# Side-chain changes in a minibinder against a Runella PAC domain-containing protein

The target was a PAC domain-containing protein from Runella.

Target sequence, possibly a single domain: MFHFPSSKSFHKNSSIAPLLSWDFAHPLLQKQIEVGEDYKSISTLSERFQWDLELETKQLLRNNYILVITNLSQEIVWVSKQFETMTHYPKNEVIGRKPTFLQGEKTSTKSLHLIREKLSNVEQVATKLLNYRKNGEAYWCQVTILPIHNTDGFLTHFMAIEKEVE

Starting minibinder: MRDDELVRLPPDSAAFIRAFREANGLTEPLSDDDVDLLVFQIANLIKARRGRMTAADLRIALRRFGESGILEEFRASRR

Co-folded model of the target and the binder:
Amino acid sequence: MFHFPSSKSFHKNSSIAPLLSWDFAHPLLQKQIEVGEDYKSISTLSERFQWDLELETKQLLRNNYILVITNLSQEIVWVSKQFETMTHYPKNEVIGRKPTFLQGEKTSTKSLHLIREKLSNVEQVATKLLNYRKNGEAYWCQVTILPIHNTDGFLTHFMAIEKEVE
Amino acid sequence: MRDDELVRLPPDSAAFIRAFREANGLTEPLSDDDVDLLVFQIANLIKARRGRMTAADLRIALRRFGESGILEEFRASRR
């Protein structure tokens, strides 16, 4: 039904109804700026570590997926800007921490064990986790975690691709 | 070991550590955590190549791991 045109096919049309005013366009412009900044930032990390990754990260960011990069000690080294919106944790409070701070009383230990098992075997995993925002509110998070190798085949990082779900 | 000899899993840790230090010109000892990471990375690489890694390939891989910055980043994350 709704279709995003490519940037080249997007036209300013003077016959557009007043409902498509500047006020409606401002949030979309801000999102594009944030996506561009996040994409540039993660691309710098990718270049530094020579990641061998076939993933449309810009498209994931556009589609409101939250990206989290962890090192081999499972500490967060990078998060997309929308991480704070979902979790209520600002970036400066999460860099260097393991993402266990999102877990709480009702978080499934079975799901956490599955994640640990898959990551120790350098395998992709997808599961649903009950997380807790900084204010204590519980939310369901669909998470896919994939290993990232460099062009020489060495494991450098993990990427979590996350989205709040019902 | 001959250059064309296939590397067996798991390699002997002591010979493996010596080969890594030689390939990278290192004189300082590796911590146990460093060794664990090194063994983990190379074992996974050998497995990905289905046991077709020669001694020459291993020497190249050890040098490239030393040049990758991965070990340095791993050490920094534990400060």
């Amino acid at each position: 039904m709704f279709h995003f045109p490519s940037s080249k096919s997007f036209h300013k049309n003077s016959s557009i109804a007043p409902l498509l005013s500047w006020d409606f366009a401002h949030p979309l412009l801000q999102k594009q700026i944030e996506v561009g900044e996040d994409y540039k930032s993660i691309s710098t990390l990718s270049e530094r570590f020579q990641w061998d990754l076939e993933l449309e990260t810009k498209q994931l960011l556009r589609n409101n997926y939250i990206l989290v990069i962890t090192n081999l000690s499972q500490e967060i080294v990078w998060v997309s800007k929308q991480f704070e919106t979902m979790t209520h944790y600002p970036k400066n409070e999460v860099i260097g921490r393991k993402p266990t701070f999102l877990q709480g009383e009702k978080t499934s230990t079975k799901s956490l064990h599955l994640i640990r098992e898959k990551l120790s075997n350098v395998e992709q995993v997808a599961t649903k986790l009950l997380n807790y925002r900084k204010n204590g509110e519980a939310y369901w998070c669909q998470v896919t975690i994939l290993p990232i190798h460099n062009t020489d085949g060495f494991l450098t990082h993990f990427m979590a691709i996350e989205k709040e779900v019902e | 070991m001959r250059d064309d000899e296939l590397v067996r899993l798991p390699p002997d840790s002591a010979a493996f550590i010596r080969a890594f230090r030689e390939a990278n010109g290192l004189t300082e000892p590796l911590s146990d955590d460093d060794v664990d990471l090194l063994v983990f990375q190379i074992a996974n690489l050998i497995k990905a190549r289905r046991g077709r890694m020669t001694a020459a390939d291993l020497r190249i891989a050890l040098r490239r791991f030393g040049e990758s910055g991965i070990l340095e980043e791993f050490r920094a994350s534990r400060r």

All structures and binding outcomes were predicted by computation, and none was measured experimentally.

## Design 1: L37Y

L37Y enlarged a leucine in binder helix 2 that only grazed target L72. Owing to this change, the predicted complex weakened greatly. No reliable binding arrangement emerged, perhaps because the site could not accommodate a rigid ring with a polar tip. The starting sequence remained the baseline, the best design so far.

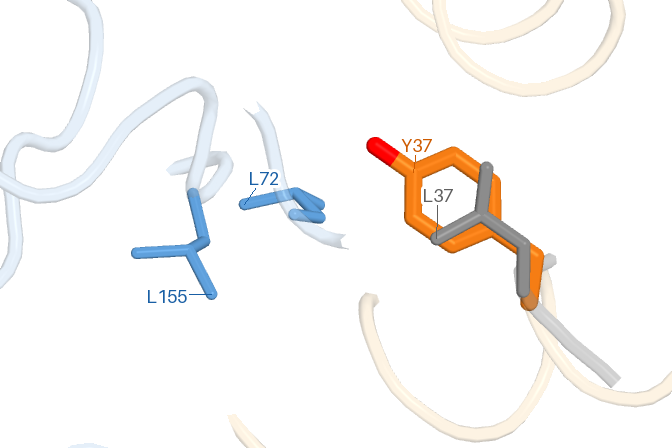
L37Y near target L72 and L155, with the old side chain gray, the new one orange and target residues blue. The close-ups each come from a single predicted structure, whose polar contacts are dashed; some don't hold up in repeat predictions, and the text doesn't count them.

## Design 2: Q41S

Q41S shortened a helix 2 glutamine that lay against target F154 and hydrogen-bonded to the backbone of target L155. The change compromised predicted affinity and was dropped. Serine merely brushed target L72 and F154, so losing glutamine's contacts probably explained the decline. Elsewhere, binder L37 and R78 gained contacts while F40 and S77 lost some.

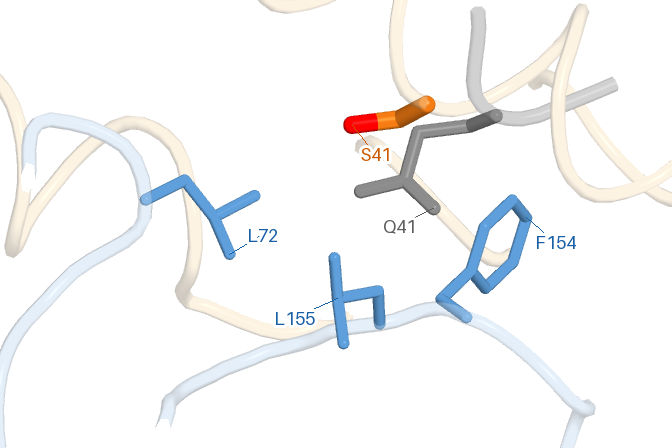
Q41S beside target L72, F154 and L155.

## Design 3: Q41F and R64H

Q41F replaced the same glutamine, while R64H replaced a helix 3 arginine that formed a salt bridge with target D152. When both were introduced into the baseline, modelled binding weakened. The binder docked differently, with F41 against target F24 and H64 against target L20. Removing both polar interactions may have made the original site less attractive, and neither change was kept.

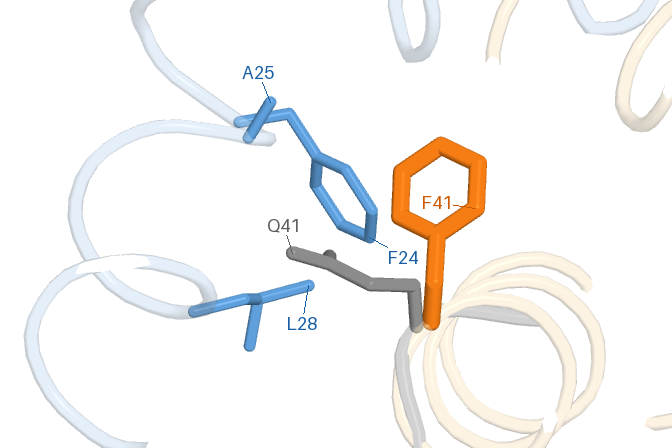
Q41F near target F24, A25 and L28, with the old binder superimposed on the new pose.

## Design 4: Q41S and F65L

Q41S was paired with F65L in helix 3, and both original residues rested against target F154. The prediction was that the pair strengthened binding, and it was carried forward as the new baseline.

The binder shifted, and S41 hydrogen-bonded to the backbone of target L155, including through its own backbone. Binder L65 still met target F154, L37 engaged target L72, and F40 added target L72 and F158, although binder I70 and S77 gave up contacts. Since Q41S alone had been unfavorable, F65L evidently helped when serine was present. The smaller leucine may have let helix 2 settle where serine could reach the target backbone.

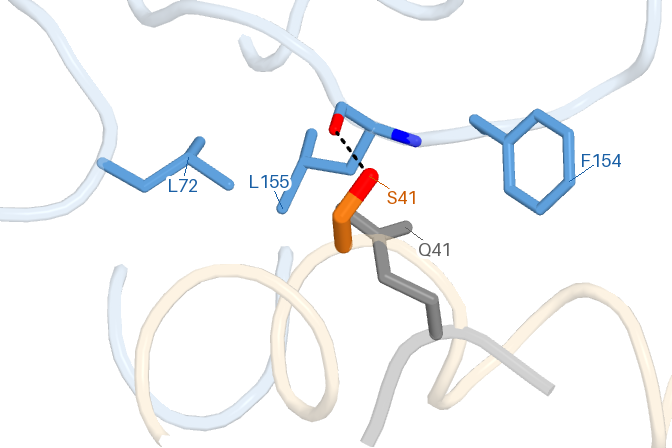
Q41S with target L72, F154 and L155.

## Design 5: S41R

S41R put a long, charged side chain in place of the serine bonded to the backbone of target L155. With this change, the computed complex became much weaker, so serine stayed. The binder could not be placed with confidence, plausibly because arginine was too bulky for such a close approach between backbones.

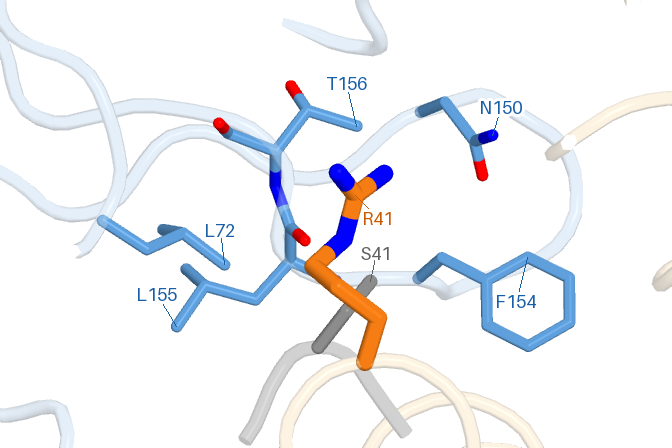
S41R overlaid on the baseline pose, near target L72, F154 and L155.

## Design 6: L62E and L65I

L62E and L65I altered two helix 3 leucines that contacted target F154. The pair severely compromised predicted affinity and was discarded. No dependable model of the complex resulted. Glutamate may have put a charge against the aromatic ring, or isoleucine's branch near the backbone may have fitted poorly, but the effects could not be separated.

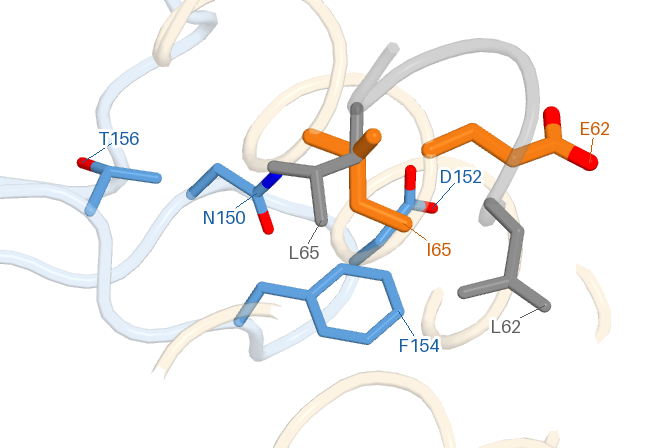
L65I and L62E overlaid on the baseline pose, near target N150, D152, F154 and T156.

## Design 7: L37H and R64M

L37H replaced the leucine now resting on target L72, and R64M replaced the arginine paired with target D152. When these entered the baseline, predicted binding fell sharply, and neither was retained. The binder's position became uncertain. Histidine is more polar than leucine and methionine cannot form a salt bridge, so either could have contributed.

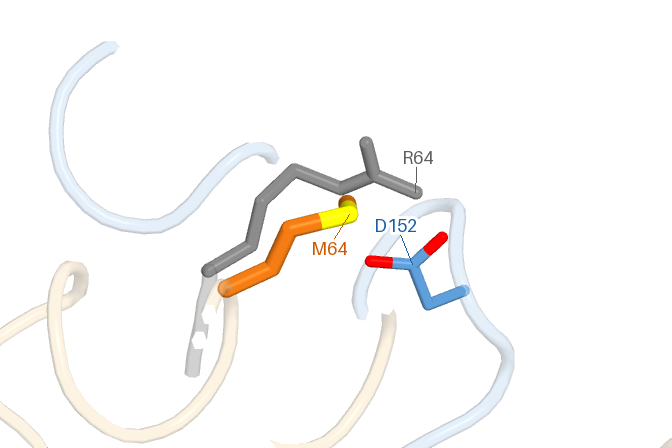
R64M overlaid on the baseline pose, beside target D152.

## Design 8: L45M and G69R

L45M changed a helix 2 leucine lying against target G153 and F154, while G69R changed a loop glycine that skimmed target R48 and F49. The expectation from modelling was far weaker binding, and the baseline stood. No convincing complex formed. Methionine might have fitted less snugly, while arginine might have strained the loop or been repelled by target R48.

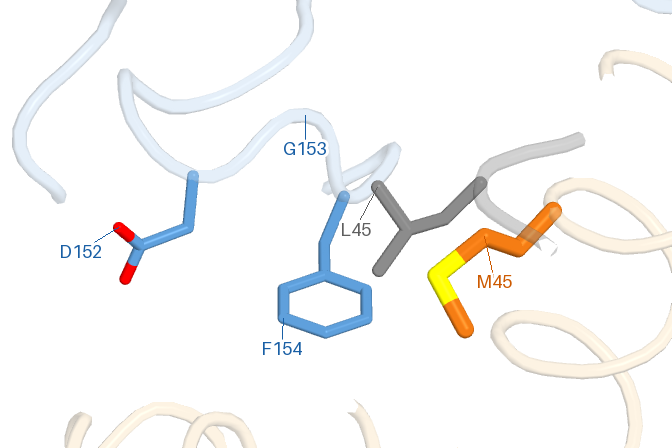
L45M beside target D152, G153 and F154.

## Design 9: L37R and L65R

L37R and L65R placed positive charges where binder leucines met target L72 and F154, respectively. Owing to the pair, the modelled complex weakened markedly, so both leucines stayed. The new contacts could not be assigned reliably. Burying charge against nonpolar side chains was a likely cost at either position.

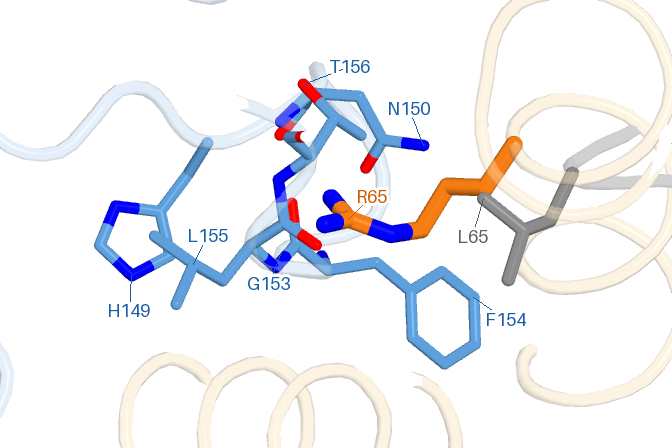
L65R overlaid on the baseline pose, near target residues including N150, F154 and T156.

## Design 10: L65E

L65E changed only the helix 3 leucine at position 65, next to target F154. This change greatly reduced predicted affinity and was set aside. Although no trustworthy pose emerged, the result showed that this position was sensitive by itself. A carboxylate, which prefers water, was probably a poor partner for the phenyl ring.

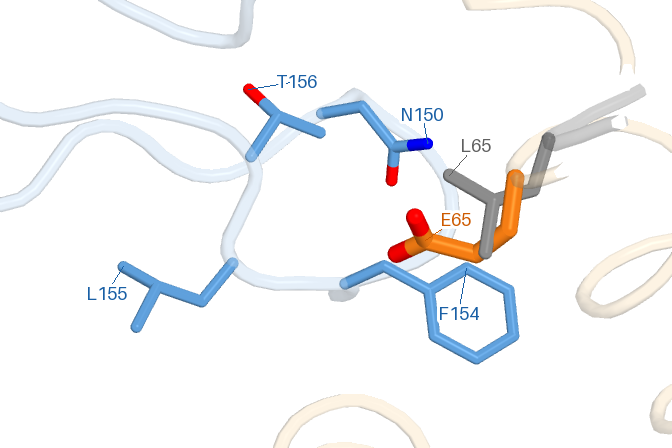
L65E overlaid on the baseline pose, near target N150, F154, L155 and T156.

## Design 11: E73R

E73R reversed the charge of a helix 4 glutamate that nestled against target F49, V77 and H157 and hydrogen-bonded to the histidine. When it was introduced, computed binding became far weaker, so glutamate was kept. The binding geometry was left unresolved. Arginine is longer and donates hydrogen bonds where glutamate accepts them, so it probably matched this site poorly.

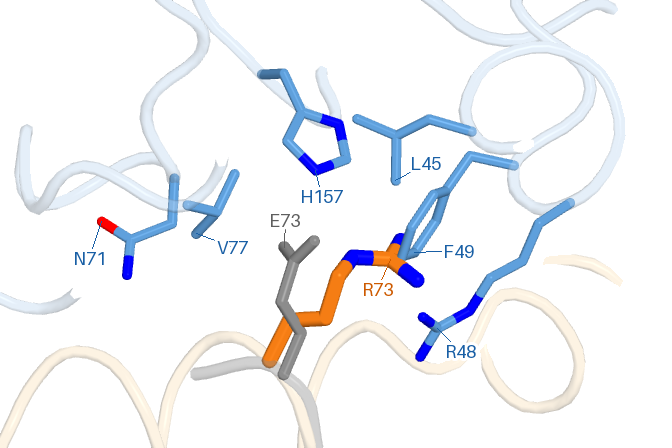
E73R overlaid on the baseline pose, near target R48, F49, V77 and H157.

## Design 12: F16I and I70L

F16I replaced a helix 1 phenylalanine in marginal contact with target F154, and I70L reshaped a helix 4 side chain resting on target T156. The predicted effect was a large loss of binding, and both were dropped. No reliable contacts were available to explain it. Either change might have disturbed packing, within the binder or at the interface, despite remaining hydrophobic.

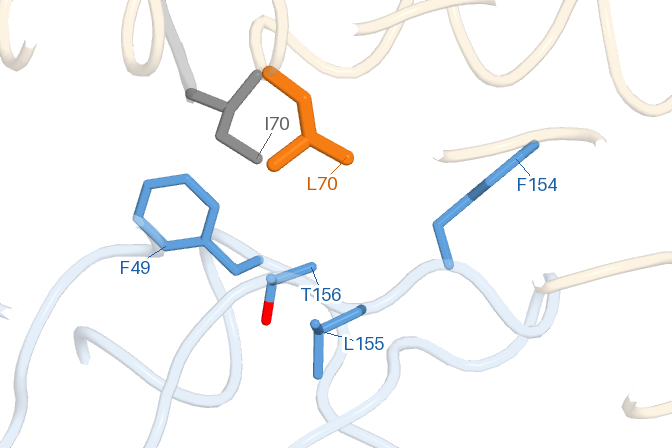
I70L near target F49, F154, L155 and T156.

## Design 13: E73D and R78K

E73D and R78K preserved charge in helix 4, where E73 contacted target F49, V77 and H157 and R78 formed a salt bridge with target E75. Owing to these changes, the predicted complex weakened greatly, and neither was adopted.

Binder D73 kept the hydrogen bond to target H157 but no longer reached V77, and K78 made no lasting contact. Helix 4 gained other contacts, while binder F40 lost target L72 and F158. Side-chain reach and shape apparently mattered beyond charge, though neither change was tested alone.

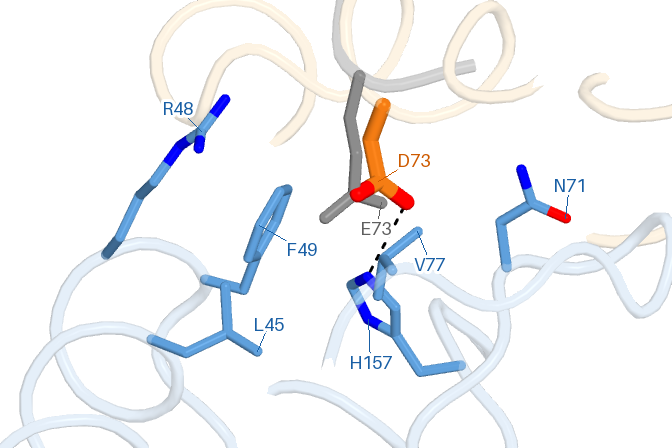
E73D near target F49, N71, V77 and H157.

## Design 14: A61R and F74L

A61R enlarged a helix 3 alanine touching target D152 and F154, while F74L trimmed a helix 4 residue that brushed target N71, S73 and E75. The pair cut predicted affinity steeply and was not kept.

Binder R61 retained alanine's partners and added a hydrogen bond to the backbone of target D152, while L74 stayed peripheral. However, the binder shifted, separating I70 from target T156 and S77 from target N71 and E75. Those losses may have outweighed the new bond.

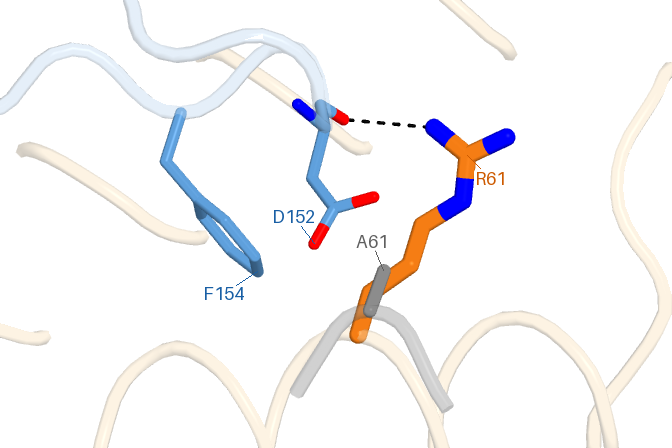
A61R beside target D152 and F154.

## Design 15: D34E

D34E lengthened a helix 2 aspartate that had no persistent contact with the target. When it was introduced, predicted binding improved, and this design became the baseline.

E34 likewise had no regular partner. Binder R64 gained contact with target F154, while A61 lost target D152 and F154 and L62 lost target F154. These contacts did not clearly explain the gain. Glutamate favors helices more than aspartate does, so it may have steadied helix 2.

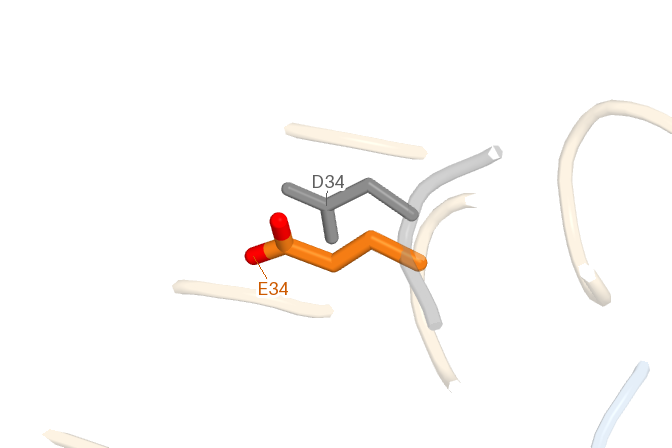
D34E, with no target residue near enough to be drawn.

## Design 16: S41P and N44V

S41P and N44V altered helix 2, where S41 bonded to the backbone of target L155, and N44 touched target V122 and hydrogen-bonded to target H149. The prediction was that the pair weakened binding, so the baseline was retained.

Binder P41 leaned on target L72 and V44 kept target V122, but both hydrogen bonds disappeared. Binder I42 also lost target F154, and binder L45 lost target G153. Nonpolar contact seemingly could not replace the bonds, and proline may have distorted the helix.

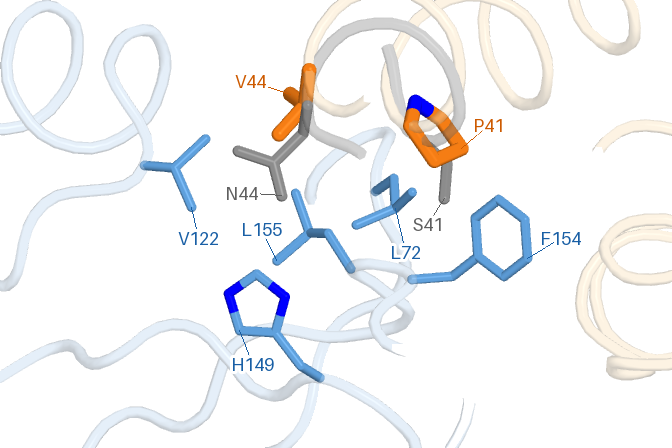
S41P and N44V near target L72, V122, H149, F154 and L155.

## The final design and the target's preferences

Design 15 was the best overall. It carried Q41S, F65L and D34E, and its confidently modelled complex was predicted to be far more favorable than the starting one.

Final sequence: MRDDELVRLPPDSAAFIRAFREANGLTEPLSDDEVDLLVFSIANLIKARRGRMTAADLRIALRRLGESGILEEFRASRR

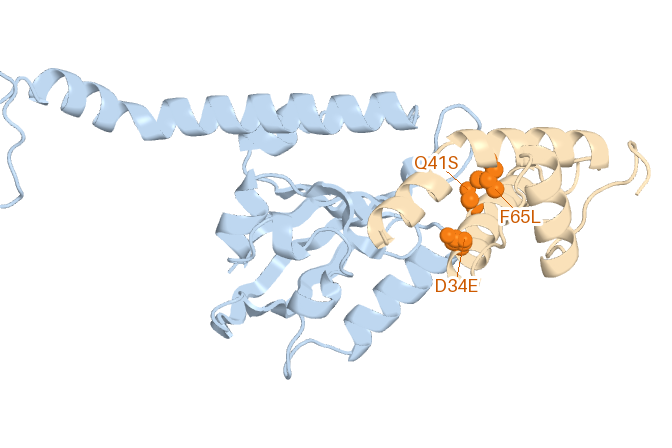
The whole final complex, with the target pale blue, the binder pale orange and side chains that differ from the start as orange spheres.

The predictions favored a largely nonpolar cradle for target F154, built from binder I42, L45 and L65 together with R64. Beside it, binder L37 met target L72, the aromatic F40 spanned target L72, S120, V122, L155 and F158, and binder I70 covered target T156.

They also favored polar groups of suitable length. A small serine at binder position 41, provided leucine occupied 65, bonded to the backbone of target L155. Binder N44 bonded to target H149, E73 to target H157, and R78 paired with target E75. Away from the contacts, glutamate was preferred to aspartate at binder position 34.

The clearest things to avoid were tyrosine at binder position 37, arginine at 41 or 73, and glutamate at 65, each predicted to be very costly alone. Paired changes argued more tentatively against charging the other interface leucines, removing the helix 2 hydrogen bonds, or shortening E73 and R78 even with their charges preserved.